User: What surface of the anti-sigma F factor antagonist from Clostridia does this nanobody cover?

Target: MALQLEKRDRSLIAFIDGELDHHCAASIRETLDSAYQQAQIKNLILDFSKLTFMDSSGIGVIIGRYKMVQAGKGKMLITGISANVLRLLTLSGIHKIIPIVNNVETALKTV

Starting nanobody: EVQLVESGGGLVQAGGSLRLSCVASGIGADLDYAAWYRQPPGNERDWVATILDDKTGYADSVKGRFTVSRDNAKNTLYLQMNSLEPEDTATYYCWDILNEIWGQGTLVTVSS

Model: A mostly helical patch, where the target's I63, Y66, L91 and I97 offer hydrophobic surface and its K67 and K96 add positive charge. Numbering is sequential along each chain, not by an antibody scheme. All structures and binding effects here come from computer prediction, not experiment.

User: Binder D30 forms a salt bridge with target K67, Y33 packs on target I63 and K67, Y58 grazes target K96, and L98 rests on target I63. Is the mutant with D30E, Y33W, Y58F and L98V likely to harm binding?

Model: Yes, likely very harmful. No reliable pose emerges, and no single replacement can be blamed.

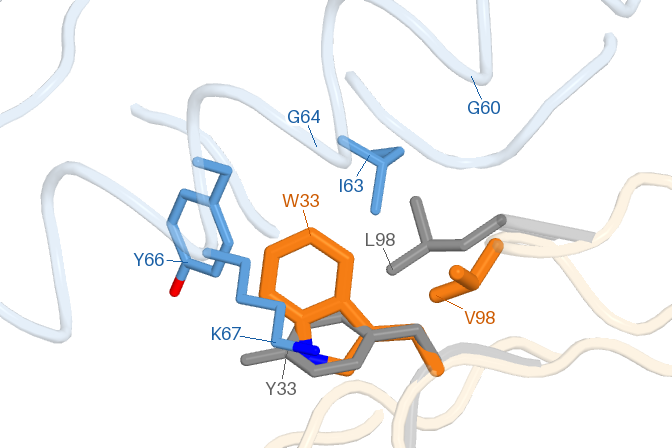
Y33W and L98V, overlaid on the earlier pose near target I63 and K67, with old side chains gray, new ones orange and target residues blue. Here and below, any dashes link polar atoms that lie close in one sampled model; the description keeps to bonds found in a majority of the models.

User: How does Y58D alone, at that light CDR2 contact with target K96, compare with the start?

Model: It probably outperforms it, and becomes the current lead. Binder D58 gains a hydrogen bond to target K96 involving backbone, while binder E100 stops packing on target S57. A negative charge may suit the nearby lysine.

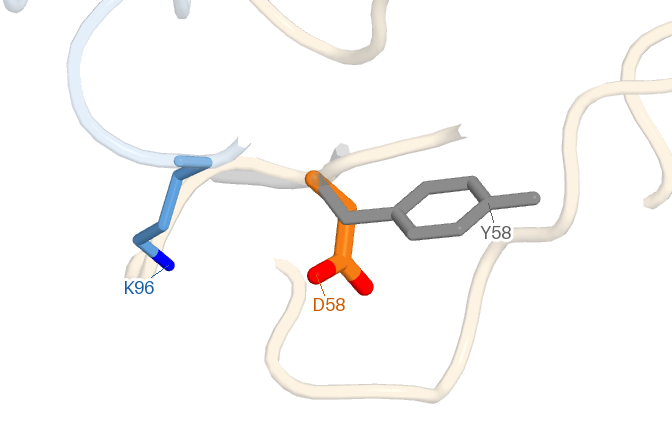
Y58D beside target K96.

User: Binder K55 packs on target I97, G57 brushes target K96 and I97, D58 has that hydrogen bond, and W95 lies against target S56 and I59. With K55V, G57I, D58W and W95S, should we expect improvement?

Model: No, expect a steep decline. The complex cannot be modelled confidently. Added bulk in CDR2 is one possible cause.

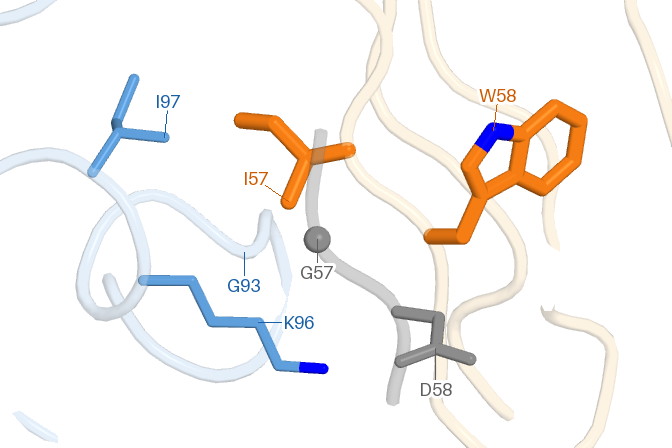
G57I and D58W near target G93, K96 and I97.

User: Binder L52 in CDR2 sits against target I63, Y66 and I97. Would L52I be an upgrade?

Model: No, a large predicted downgrade. Isoleucine keeps those partners and binder K55 gains a hydrogen bond to target Y66, but binder T50 leaves target I97 and binder W47 loses a hydrogen bond to target S92's backbone. The altered branching may fit poorly among these particular neighbours.

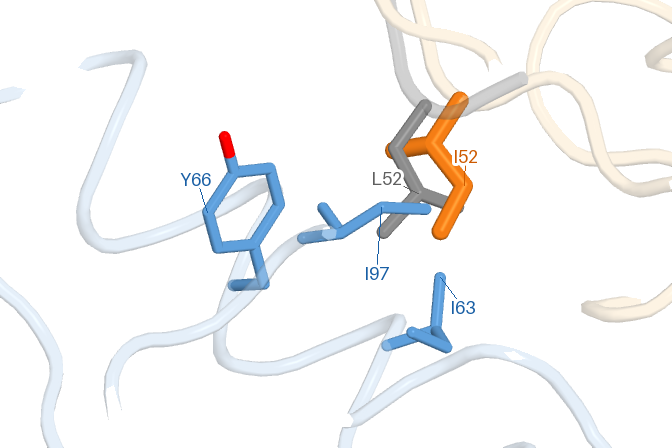
L52I among target I63, Y66 and I97.

User: Binder T50 hydrogen-bonds to target S92's backbone and packs on target I97. Does T50I hurt alongside D30P, Y33A and D58I, at the contacts with target K67, I63 and K96?

Model: Yes, predicted binding suffers. Binder I50 packs on target G93 and I97 without the hydrogen bond, P30 disengages, and A33 and I58 make only glancing contact. Binder D32 and D53 pick up salt bridges to target K67, apparently not enough to compensate.

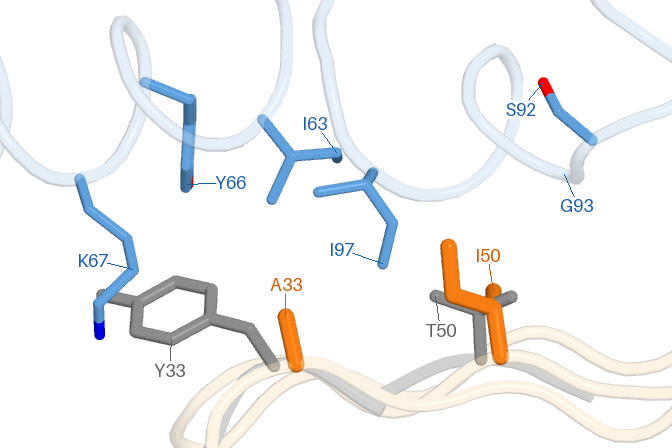
T50I and Y33A near target I63, K67, S92 and I97.

User: Binder T56 just reaches target I97. Is T56R likely to be harmful together with Y33W, K55Y and D58S, which alter the contacts with target I63, K67, I97 and K96?

Model: Yes, likely severely so. The pose becomes uncertain. Crowding or extra positive charge could contribute, but neither is isolated.

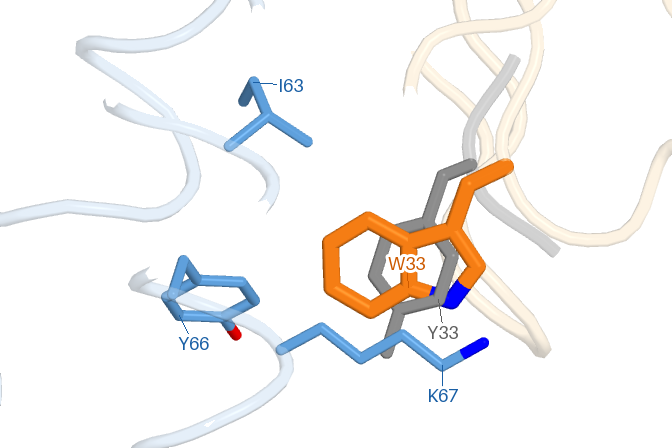
Y33W near target I63, Y66 and K67.

User: Evaluate Y33T, which removes the CDR1 ring lying on target I63 and K67.

Model: It probably falls far below the current lead. Binder T33 hydrogen-bonds to target K67, which binder L52 and D53 also engage, and binder K55 trades target I97 for Y66. In this setting, the new contacts seem not to repay the lost packing.

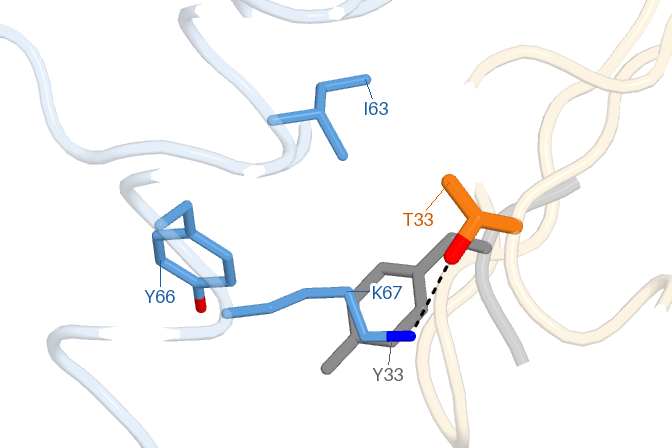
Y33T beside target I63 and K67.

User: If L52S replaced the leucine against target I63, Y66 and I97, should the binder improve?

Model: No, expect a sharp drop, with no dependable pose. Small, polar serine presumably leaves that hydrophobic cluster uncovered.

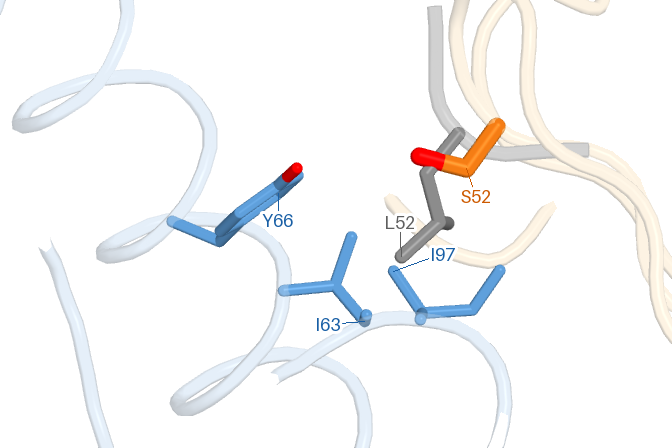
L52S facing target I63, Y66 and I97.

User: Suppose D30N, Y33F, G57D and L98A went in, changing the salt bridge to target K67, the packing on target I63 and K67, and the light touch on target K96 and I97. An upgrade?

Model: No, a major predicted downgrade. The binder finds no convincing placement. Trimming its L98 may matter, though any of the replacements could.

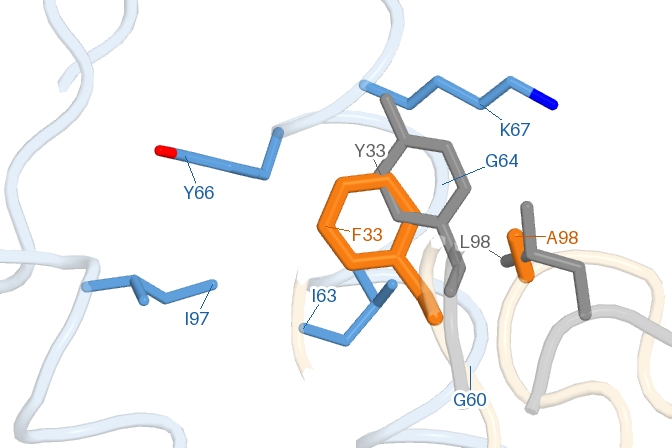
Y33F and L98A near target G60, I63 and K67.

User: Does T50R, at the threonine touching target S92 and I97, hurt binding?

Model: Yes, badly, by prediction. No trustworthy complex forms. Arginine is probably too long for this spot, and brings positive charge near target K96.

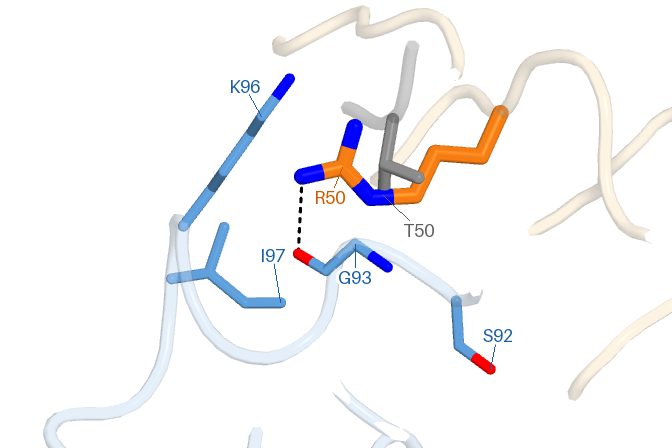
T50R near target S92, G93, K96 and I97.

User: Binder L98 in CDR3 packs on target I63. Is L98G likely to be harmful?

Model: Yes, likely very harmful, leaving the pose unresolved. Glycine removes the hydrophobic contact and may loosen the loop.

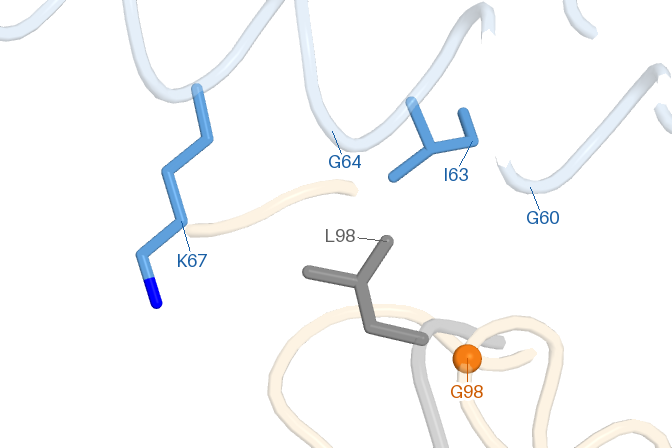
L98G near target G60, I63 and G64.

User: How does L52W, again at the leucine on target I63, Y66 and I97, compare with the current lead?

Model: It probably does far worse. The model cannot settle on a pose, which suggests the site has no room for so large a ring.

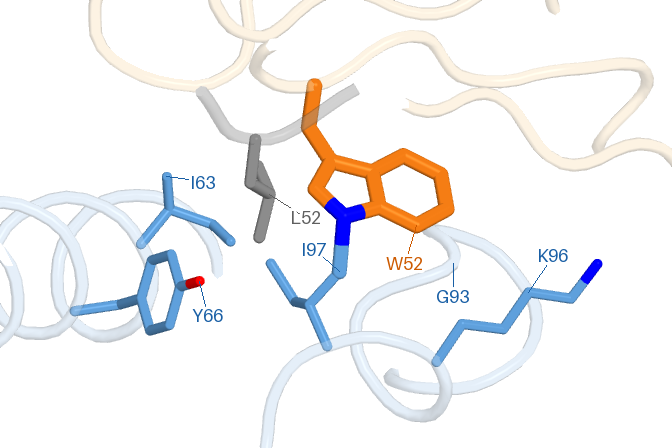
L52W near target I63, Y66 and I97.

User: Binder Y33, L52 and I97 all touch target I63, and binder K55 touches target I97. Should Y33T, L52I, K55S and I97L together bring improvement?

Model: Yes, improvement is expected, and this mutant becomes the current lead. Binder T33 and L97 pack on target I63, I52 adds target K67 to its partners, and S55 packs on and hydrogen-bonds to target Y66. Binder D53 forms a salt bridge with target K67 and E100 a hydrogen bond with target S56, while W47 loses its packing on target L91 and its hydrogen bond to target S92.

Y33T and L52I each fare much worse alone, so the replacements seem to depend on one another, perhaps by letting CDR2 settle against the helix. None earns individual credit.

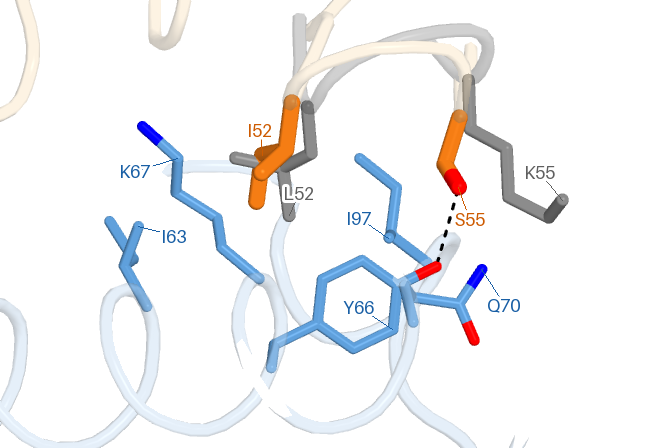
L52I and K55S against target I63, Y66, K67 and I97.

User: Binder D58 now only skims target K96. Would reverting with D58Y be an upgrade?

Model: No, more of a wash in the prediction, so aspartate stays. Tyrosine skims the same lysine, suggesting that the earlier benefit depends on context.

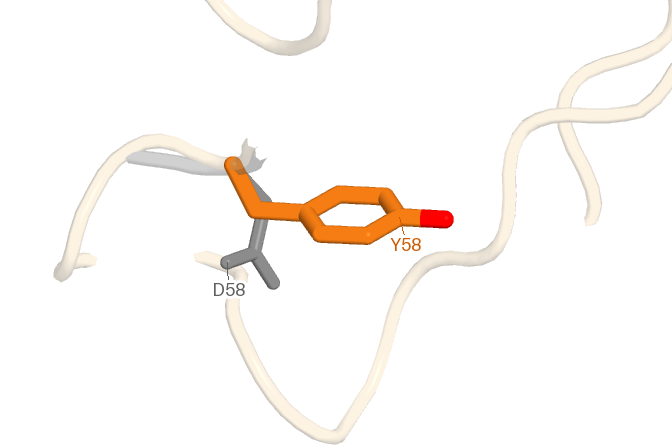
D58Y, with no target residue close enough to draw.

User: Binder W95 in CDR3 has no lasting target contact in the current lead. Does W95Y hurt?

Model: No, it is predicted to help, and joins the current lead. Tyrosine makes no steady contact either, so the contacts do not explain the gain.

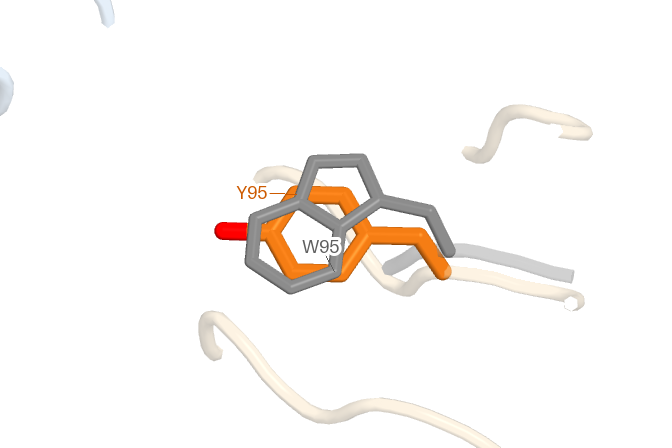
W95Y, with no target residue within drawing range.

User: Binder T33 packs on target I63. Is T33M likely to be harmful?

Model: Yes, likely very harmful. Methionine keeps that contact and binder D58 regains its hydrogen bond, but binder L97 and L98 leave target I63 and binder I52 leaves target K67. In this arrangement, the longer side chain may push its neighbours away.

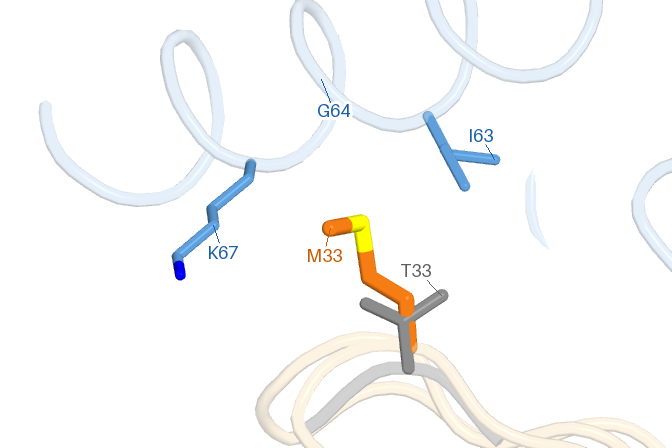
T33M beside target I63, G64 and K67.

User: Evaluate G57R, at the glycine brushing target K96 and I97.

Model: It probably underperforms greatly, with no credible pose. Arginine may crowd the target, repel its K96 or strain a backbone that needs glycine.

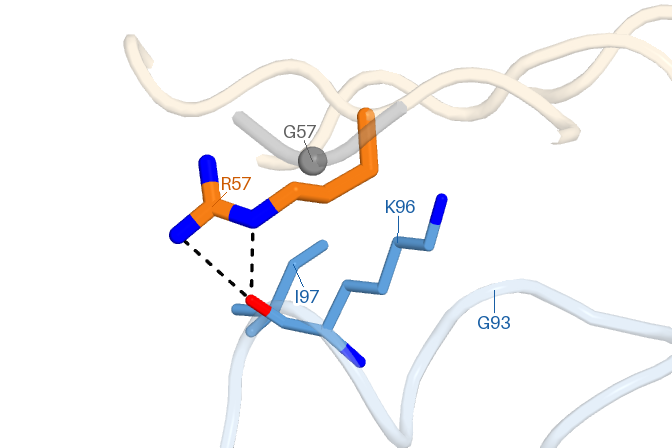
G57R near target G93, K96 and I97.

User: Binder D32 grazes target K67, I52 fills the hydrophobic cluster, S55 holds target Y66, and E100 hydrogen-bonds to target S56. Should D32N, I52L, S55N and E100W improve things?

Model: No, expect a large decline. Binder N32 still grazes target K67, but L52 loses it. Binder N55 keeps only the hydrogen bond to target Y66, and W100 merely packs on target S56. These losses seem to outweigh contacts gained by binder Y37 and D58 with target L91 and K96.

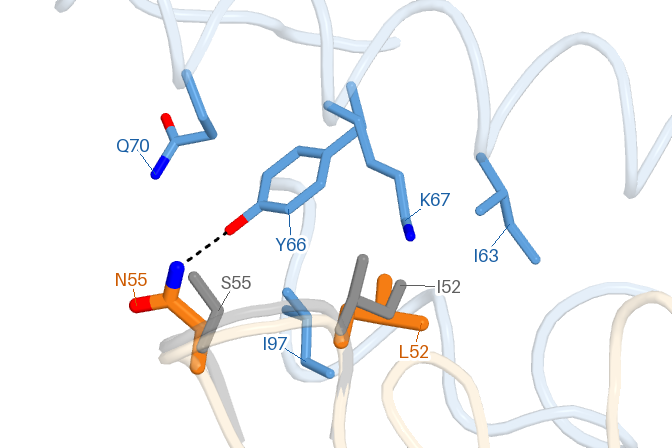
I52L and S55N near target I63, Y66 and K67.

User: Binder D53 packs on target K67 and forms a salt bridge with it. Would D53E be an upgrade?

Model: No, predicted binding is about level, so D53 stays. Glutamate keeps the packing without the salt bridge, while binder T33 gains a hydrogen bond to target K67, possibly compensating.

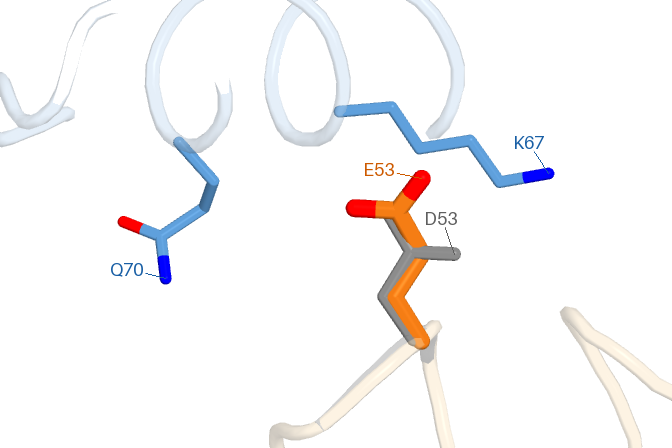
D53E near target K67 and Q70.

User: Which design comes out best, and what does this target want?

Model: The best carries Y33T, L52I, K55S, Y58D, W95Y and I97L. It has a confidently modelled interface and is predicted to bind far better than the start.

Final nanobody: EVQLVESGGGLVQAGGSLRLSCVASGIGADLDTAAWYRQPPGNERDWVATIIDDSTGDADSVKGRFTVSRDNAKNTLYLQMNSLEPEDTATYYCYDLLNEIWGQGTLVTVSS

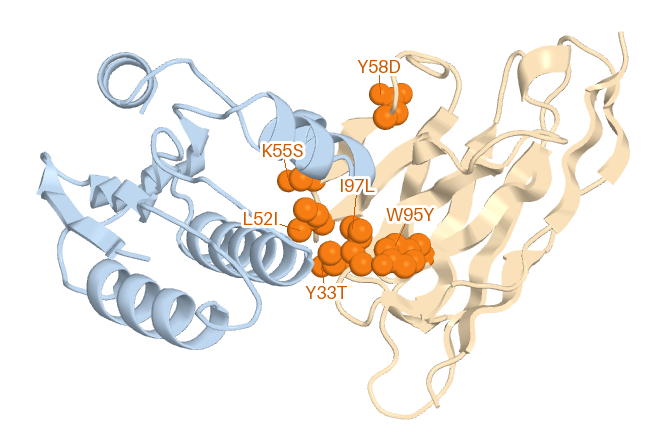
The final complex, with the target pale blue, the binder pale orange and side chains that differ from the start as orange spheres.

The predictions favor medium-sized aliphatic side chains at binder positions 52, 97 and 98 around target I63, with position 52 also covering target Y66 and I97. Compact T33 and S55 suit this arrangement, but are supported only as a set with binder I52 and L97. Tyrosine is favored over tryptophan at binder position 95, for unclear reasons.

Binder Y37 and T50 hydrogen-bond to the backbone of target L91 and S92, and framework W47 covers target S92, G93, H95 and K96. Acidic binder D53 and D60 pair with target K67 and K96, while binder E100 hydrogen-bonds to target S56. Binder positions 53 and 58 tolerate some variation.

The predictions argue against arginine at binder positions 50 and 57, serine or tryptophan at 52, glycine at 98, and methionine at 33 in the final arrangement.